Mutating a nanobody against an ATP-binding protein from Chloroflexota

The surface covered by this nanobody lay mostly on two helical stretches of its target, an ATP-binding protein from Chloroflexota. One mixed acidic side chains with a phenylalanine and a methionine. The other presented leucines, two phenylalanines and a lysine.

Target sequence: MEQFEICVTSELTNLASIAEFVTQRALVAGMNEDQAFEVQMAVDEACTNAIEHAYQGRSDGNVWICCYIEGDDFVVRVTDEGQPFDPSIISSPDTKAPLEEREIGGLGLFFMQKLMDSVVFLPGRNRGNQVIMRKSRRTAV

Starting nanobody: QVQLQESGGGLVQAGGSLRLSCAVSGIAVSKLYMYWYRQAPGKQRELVAIIRTSGRINYADSAKGRFTISRDNTKNTVYLQMDNLKPEDTAVYYCNALSTEGDYWGQGTQVTVSS

Numbering is sequential along each chain and follows no antibody scheme. Every structure was modeled, and every verdict on binding is a prediction drawn from those models rather than a measurement.

At the start, the binder's CDR2 faced target M41, D44 and E45, while its framework covered target F37. CDR1 and CDR3 lay over target L107, F110, F111 and K114. Each mutant was made from, and compared with, the best design so far, called the baseline.

Computed for R52K, in CDR2, was tighter binding to the target. Arginine had formed salt bridges with target D44 and E45. Lysine kept both and traded packing against target E45 for packing against F111, while binder L98 gained contact with target L107. The slimmer side chain may have fitted this setting more easily. R52K entered the baseline.

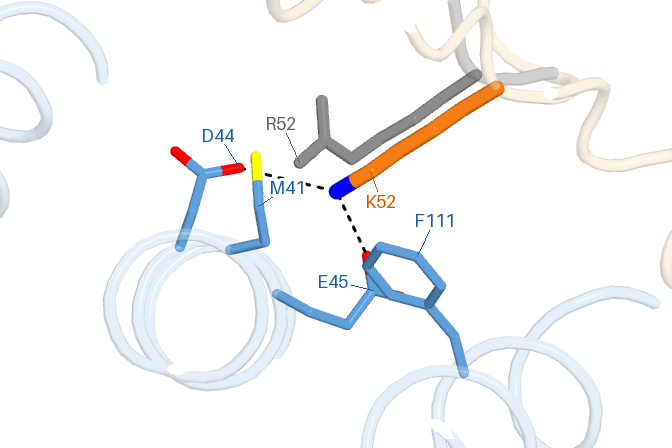
R52K, with the old side chain in gray, the new in orange, and target M41, D44, E45 and F111 in blue. Each close-up shows one of several predicted models, with close polar atoms joined by dashes; some don't hold up in repeat predictions, and the text doesn't count them.

As far as binding the target went, N58S was predicted to be detrimental. This CDR2 asparagine had rested against target M41, and serine met both M41 and F37. Binder I50 also reached target M41, but binder D61 came close to target E33. Repulsion between those acids may have outweighed the added packing. Asparagine stayed.

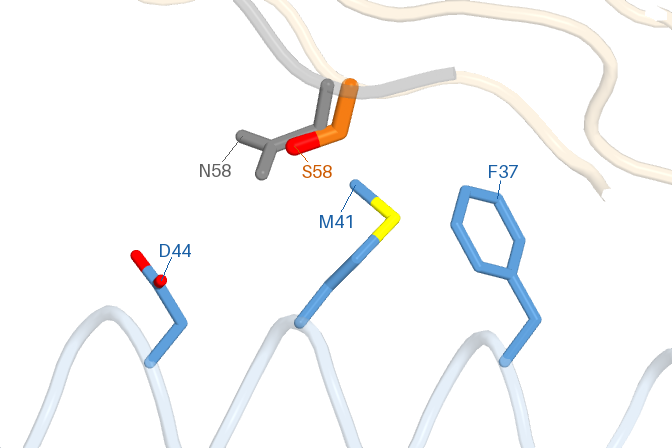
N58S beside target F37, M41 and D44.

Benchmarked against the baseline, the R56Y mutant ranked far lower for predicted binding and was dropped. The CDR2 arginine had paired with target D44. With tyrosine, the binder could not be placed reliably, so no new contacts were available to explain the loss. A large aromatic ring may have been hard to accommodate here.

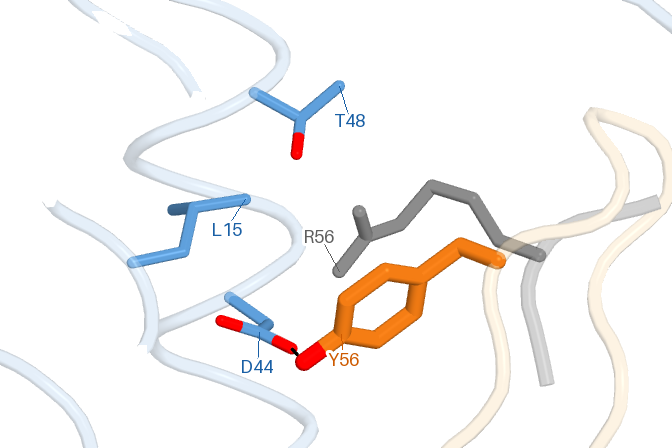
R56Y with target L15, D44 and T48.

By prediction, L32A and Y35I together made binding much stronger. In CDR1, L32 had made no lasting contact, and alanine only grazed target L107. Y35 had lain against target F111 and K114; isoleucine kept F111, and the binder's framework Y37 now packed against K114. A compact hydrophobic side chain at position 35 plausibly let the surfaces settle together, although this mutant did not separate the two mutations. Both were carried forward.

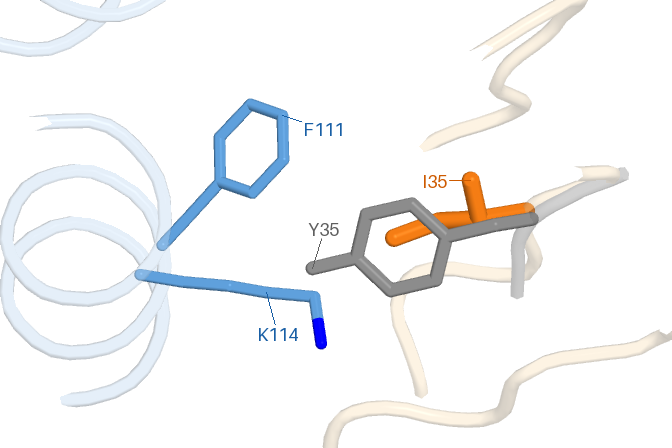
Y35I next to target F111 and K114.

The computed result for K52Y with S99Y was weaker binding. Tyrosine at position 52 gave up the salt bridges to target D44 and E45 and leaned on F111. In CDR3, S99 had brushed target L107 and F110, and its replacement brushed only L107. Neither mutation could be blamed separately, and neither was kept.

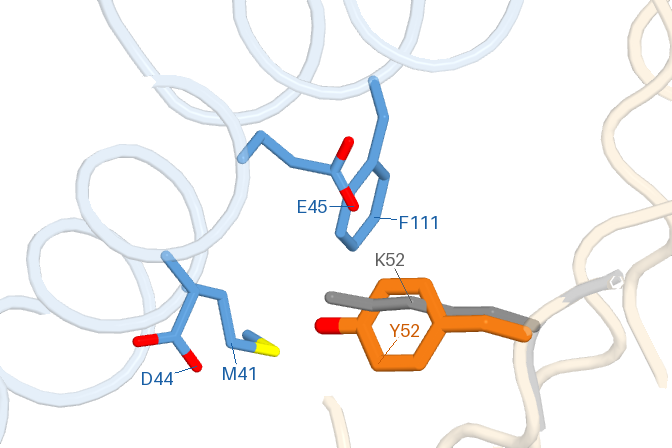
K52Y among target M41, D44, E45 and F111.

For binding, Y33E with R56N was predicted to be highly detrimental. Binder Y33 had hydrogen-bonded to target E45 and packed against E45, L107 and F111, whereas glutamate retained only L107. Asparagine at position 56 lost the salt bridge to target D44, as did binder K52. Replacing a well-packed ring with an acid near an acidic helix probably contributed, though the mutations were not separated. The baseline stood.

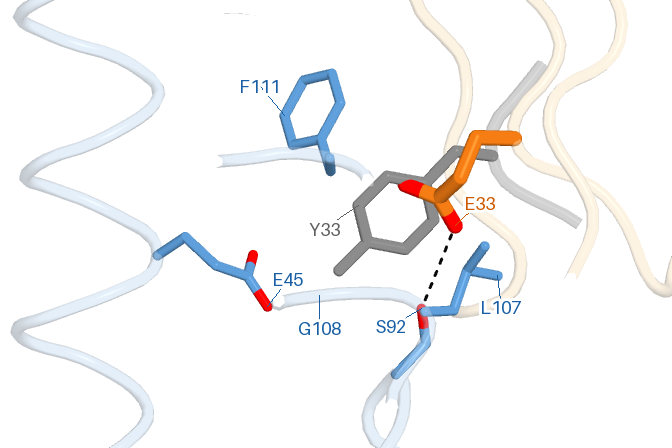
Y33E with target E45, L107, G108 and F111.

Against the baseline, the mutant combining T53D, R56K, N58S and T100L ranked higher for predicted binding. In CDR2, D53 packed against target L107, which threonine had only grazed; K56 preserved the salt bridge to target D44; and position 58 switched from target M41 to F37. In CDR3, T100 had met only target F110, while leucine covered G106, L107 and F110. Wider hydrophobic coverage was a plausible cause, but the credit belonged to the set. All four were adopted, including the serine that had been unfavorable alone.

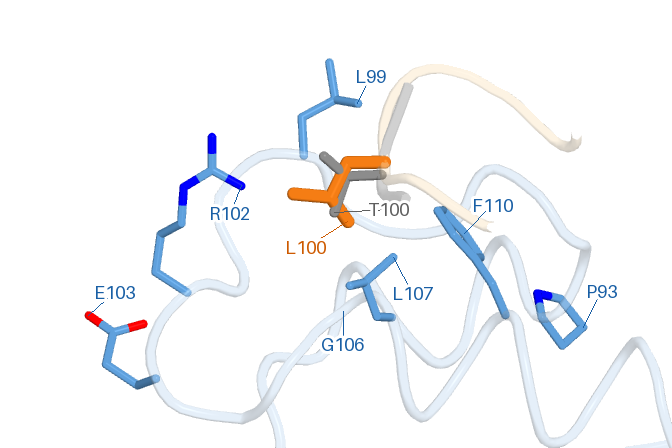
T100L near target G106, L107 and F110.

On the next prediction, K31D, I35Y, S58M and L100F together made binding much weaker. Position 31 still only skimmed target L107. Binder Y35 added target K114 to its F111 contact, M58 left target F37 for M41 and D44, and F100 extended to target R102. The larger side chains touched more of the target, so crowding may have been the problem. The set was discarded.

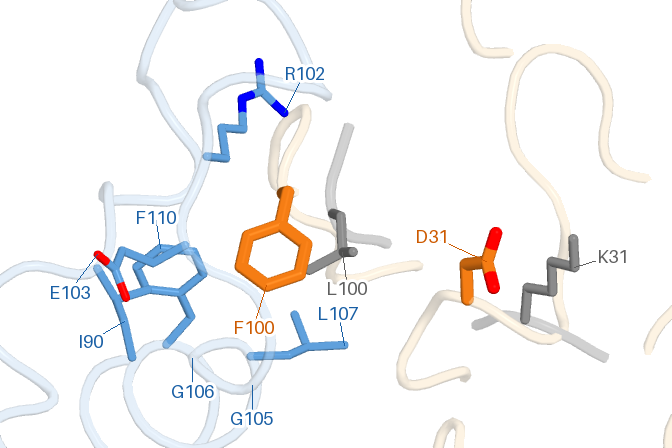
L100F and K31D with target R102, G106, L107 and F110.

Much weaker binding was computed for Y33A, S58G, S99L and G102R combined. Alanine at position 33 still met target L107 and F111 but lost the hydrogen bond and packing with E45. Glycine at 58 loosened the contact with target F37, and the two new CDR3 residues made little or no contact. The binder shifted, bringing its I50 onto target F37 and M41 while its framework lost contacts with both. Removing the Y33 ring may have removed an anchor, though any of the four could have contributed. None was retained.

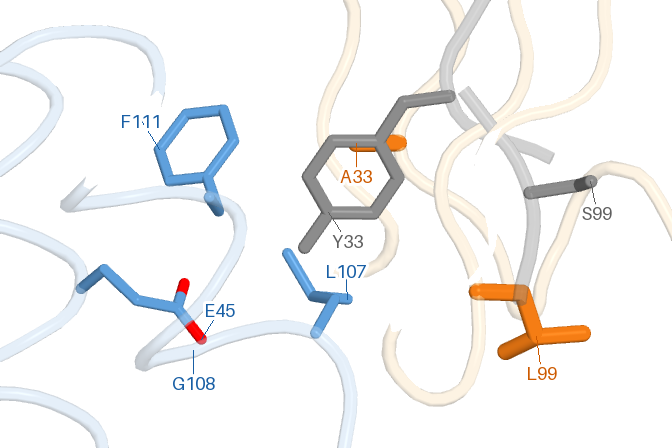
Y33A and S99L with target E45, L107, G108 and F111.

Where binding was concerned, G102I was predicted to be detrimental. The CDR3 glycine had no steady partner, and isoleucine scarcely reached target F110. Binder L98 gained target K114, but binder L100 lost its packing against target G106, L107 and F110. Glycine may have allowed a loop shape that held L100 in place, and it was kept.

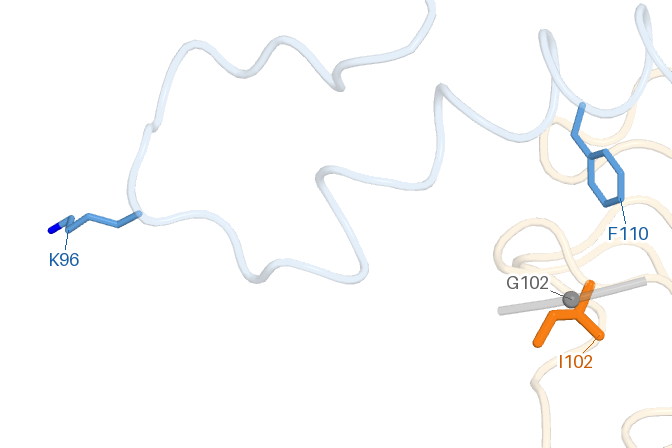
G102I near target K96 and F110.

Compared with the baseline, the mutant carrying A32V and Y59Q ranked lower for predicted binding and was set aside. Before and after, binder position 32 only grazed target L107, and position 59, in CDR2, only grazed target F37. The contacts did not explain the loss.

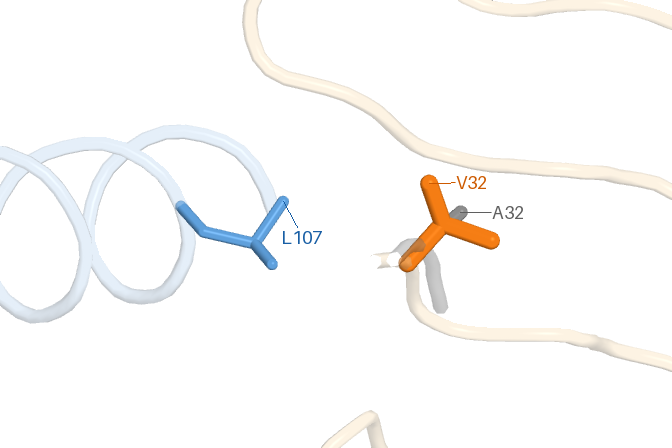
A32V beside target L107.

According to the prediction, I35Y alone made binding much weaker. Isoleucine had packed against target F111, while the tyrosine mutant yielded no trustworthy arrangement of the complex. This reversal isolated position 35, suggesting that it had contributed to both the gain with L32A and the loss in the earlier set containing I35Y. Isoleucine remained.

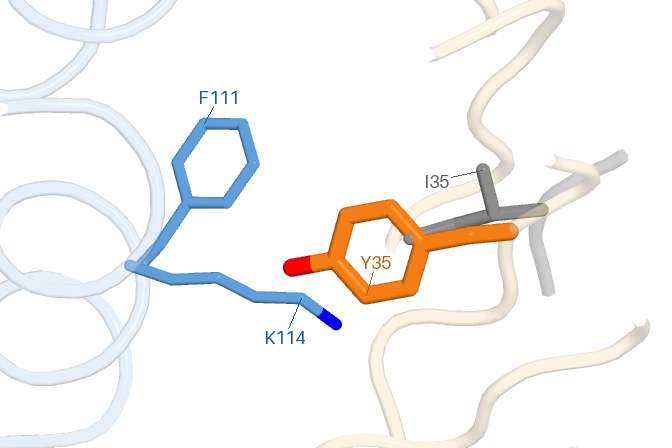
I35Y with target F111 and K114.

Computed for K52R with L98Y was weaker binding to the target. Arginine preserved the salt bridges to target D44 and E45. In CDR3, L98 had sat against target F110 and F111; tyrosine added L107, K114 and a hydrogen bond to the F110 backbone. However, binder D53 lost target L107, and binder L100 lost target G106. The ring may have gained its contacts at the expense of other residues, but its effect was not isolated. The pair was dropped.

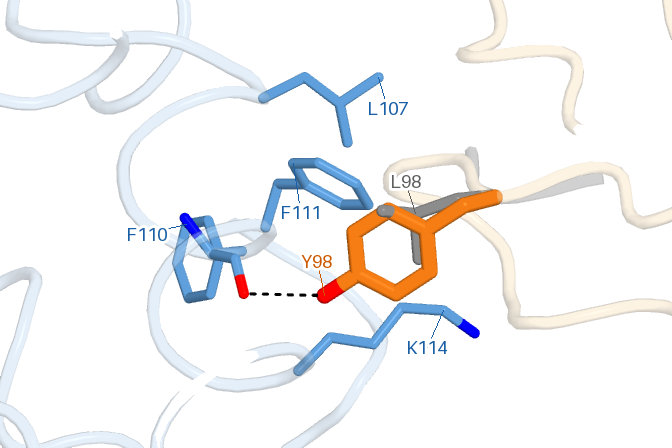
L98Y among target L107, F110, F111 and K114.

In terms of binding, N96R was predicted to be strongly detrimental. The asparagine, at the base of CDR3, had hydrogen-bonded to target K114, which arginine hardly touched. Binder Y37 lost its packing against that lysine, although binder L98 and D103 gained some. Asparagine can accept a hydrogen bond from lysine, whereas arginine brings bulk and a like charge, which probably explained the loss. N96 stayed.

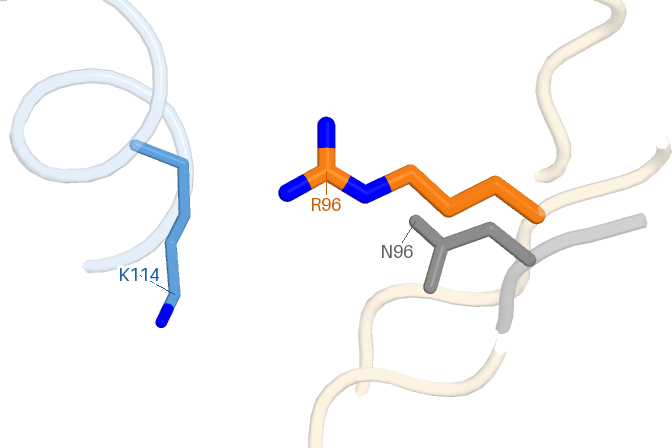
N96R beside target K114.

Set against the baseline, the K52Y single mutant ranked about equally for predicted binding. Tyrosine again exchanged the salt bridges to target D44 and E45 for packing against F111, and binder D53 lost target L107. The bridges thus appeared replaceable, perhaps because aromatic packing compensated. This cast suspicion on S99Y in the earlier pair, although the baseline had since changed. Lysine was retained.

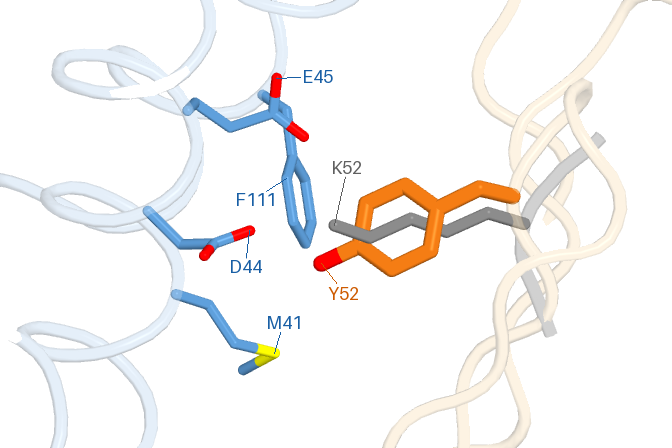
K52Y with target M41, D44, E45 and F111.

As predicted by the modeling, K52R with K56R left binding essentially no different. Position 52 kept its salt bridge to target E45 but lost D44, while position 56 still paired with target D44. Lysine's earlier advantage at position 52 may have depended on its surroundings, or been offset here by the second mutation. Both lysines stayed.

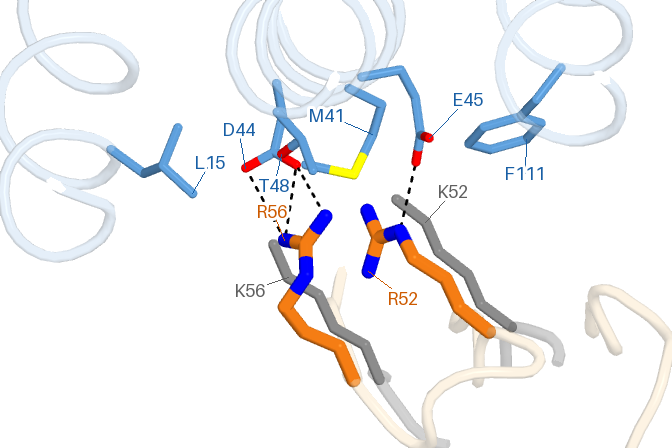
K52R and K56R near target M41, D44, E45 and T48.

Roughly unaltered binding was computed for K56H. Lysine had formed a salt bridge with target D44, and histidine made no lasting contact. That bridge therefore seemed to add little in this baseline, making its loss alone an unlikely explanation for R56Y. The mutation was not adopted.

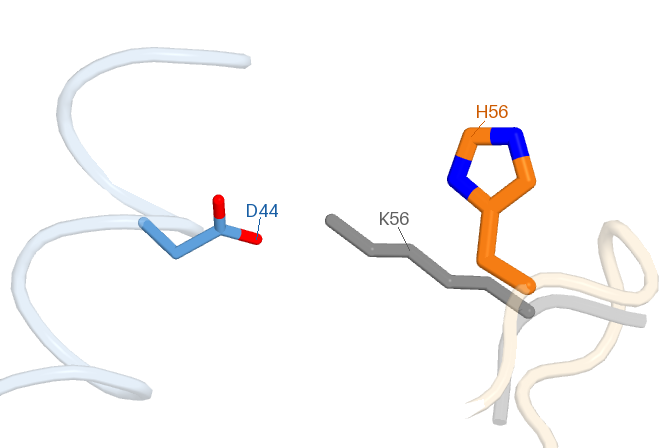
K56H beside target D44.

The best design overall carried L32A, Y35I, R52K, T53D, R56K, N58S and T100L. It was predicted to bind far better than the starting nanobody, and its interface was modeled with confidence.

Final nanobody: QVQLQESGGGLVQAGGSLRLSCAVSGIAVSKAYMIWYRQAPGKQRELVAIIKDSGKISYADSAKGRFTISRDNTKNTVYLQMDNLKPEDTAVYYCNALSLEGDYWGQGTQVTVSS

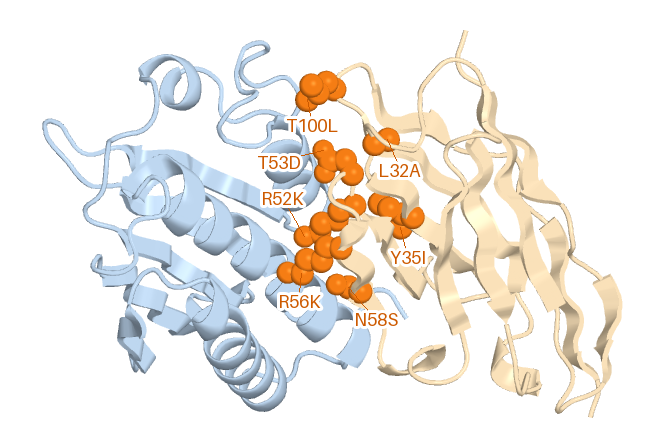
The final complex, with the target in pale blue, the binder in pale orange, and side chains that differ from the start as orange spheres.

The predictions favored a binder that covered target L107, F110 and F111 with medium-sized aliphatic side chains: I35, I50, L98 and L100. They favored tyrosine at binder position 33, linking that patch to target E45, although it was replaced only alongside other mutations. Target K114 was best met by a small hydrogen-bond acceptor, binder N96, accompanied by Y37 and the acidic D103. Binder L47, S58 and A60 covered target F37. Lysines at binder positions 52 and 56 suited the target's acidic D44 and E45, but either could give up its salt bridges with little predicted change.

The predictions disfavored tyrosine at binder positions 35 and 56, arginine at 96, and isoleucine in place of G102. Aromatic rings at 98, 99 and 100 appeared only in unfavorable combinations, so the case against them was less certain. On this surface, a larger side chain with more contacts often accompanied weaker predicted binding, and the favored choices were those that left the rest of the interface in place.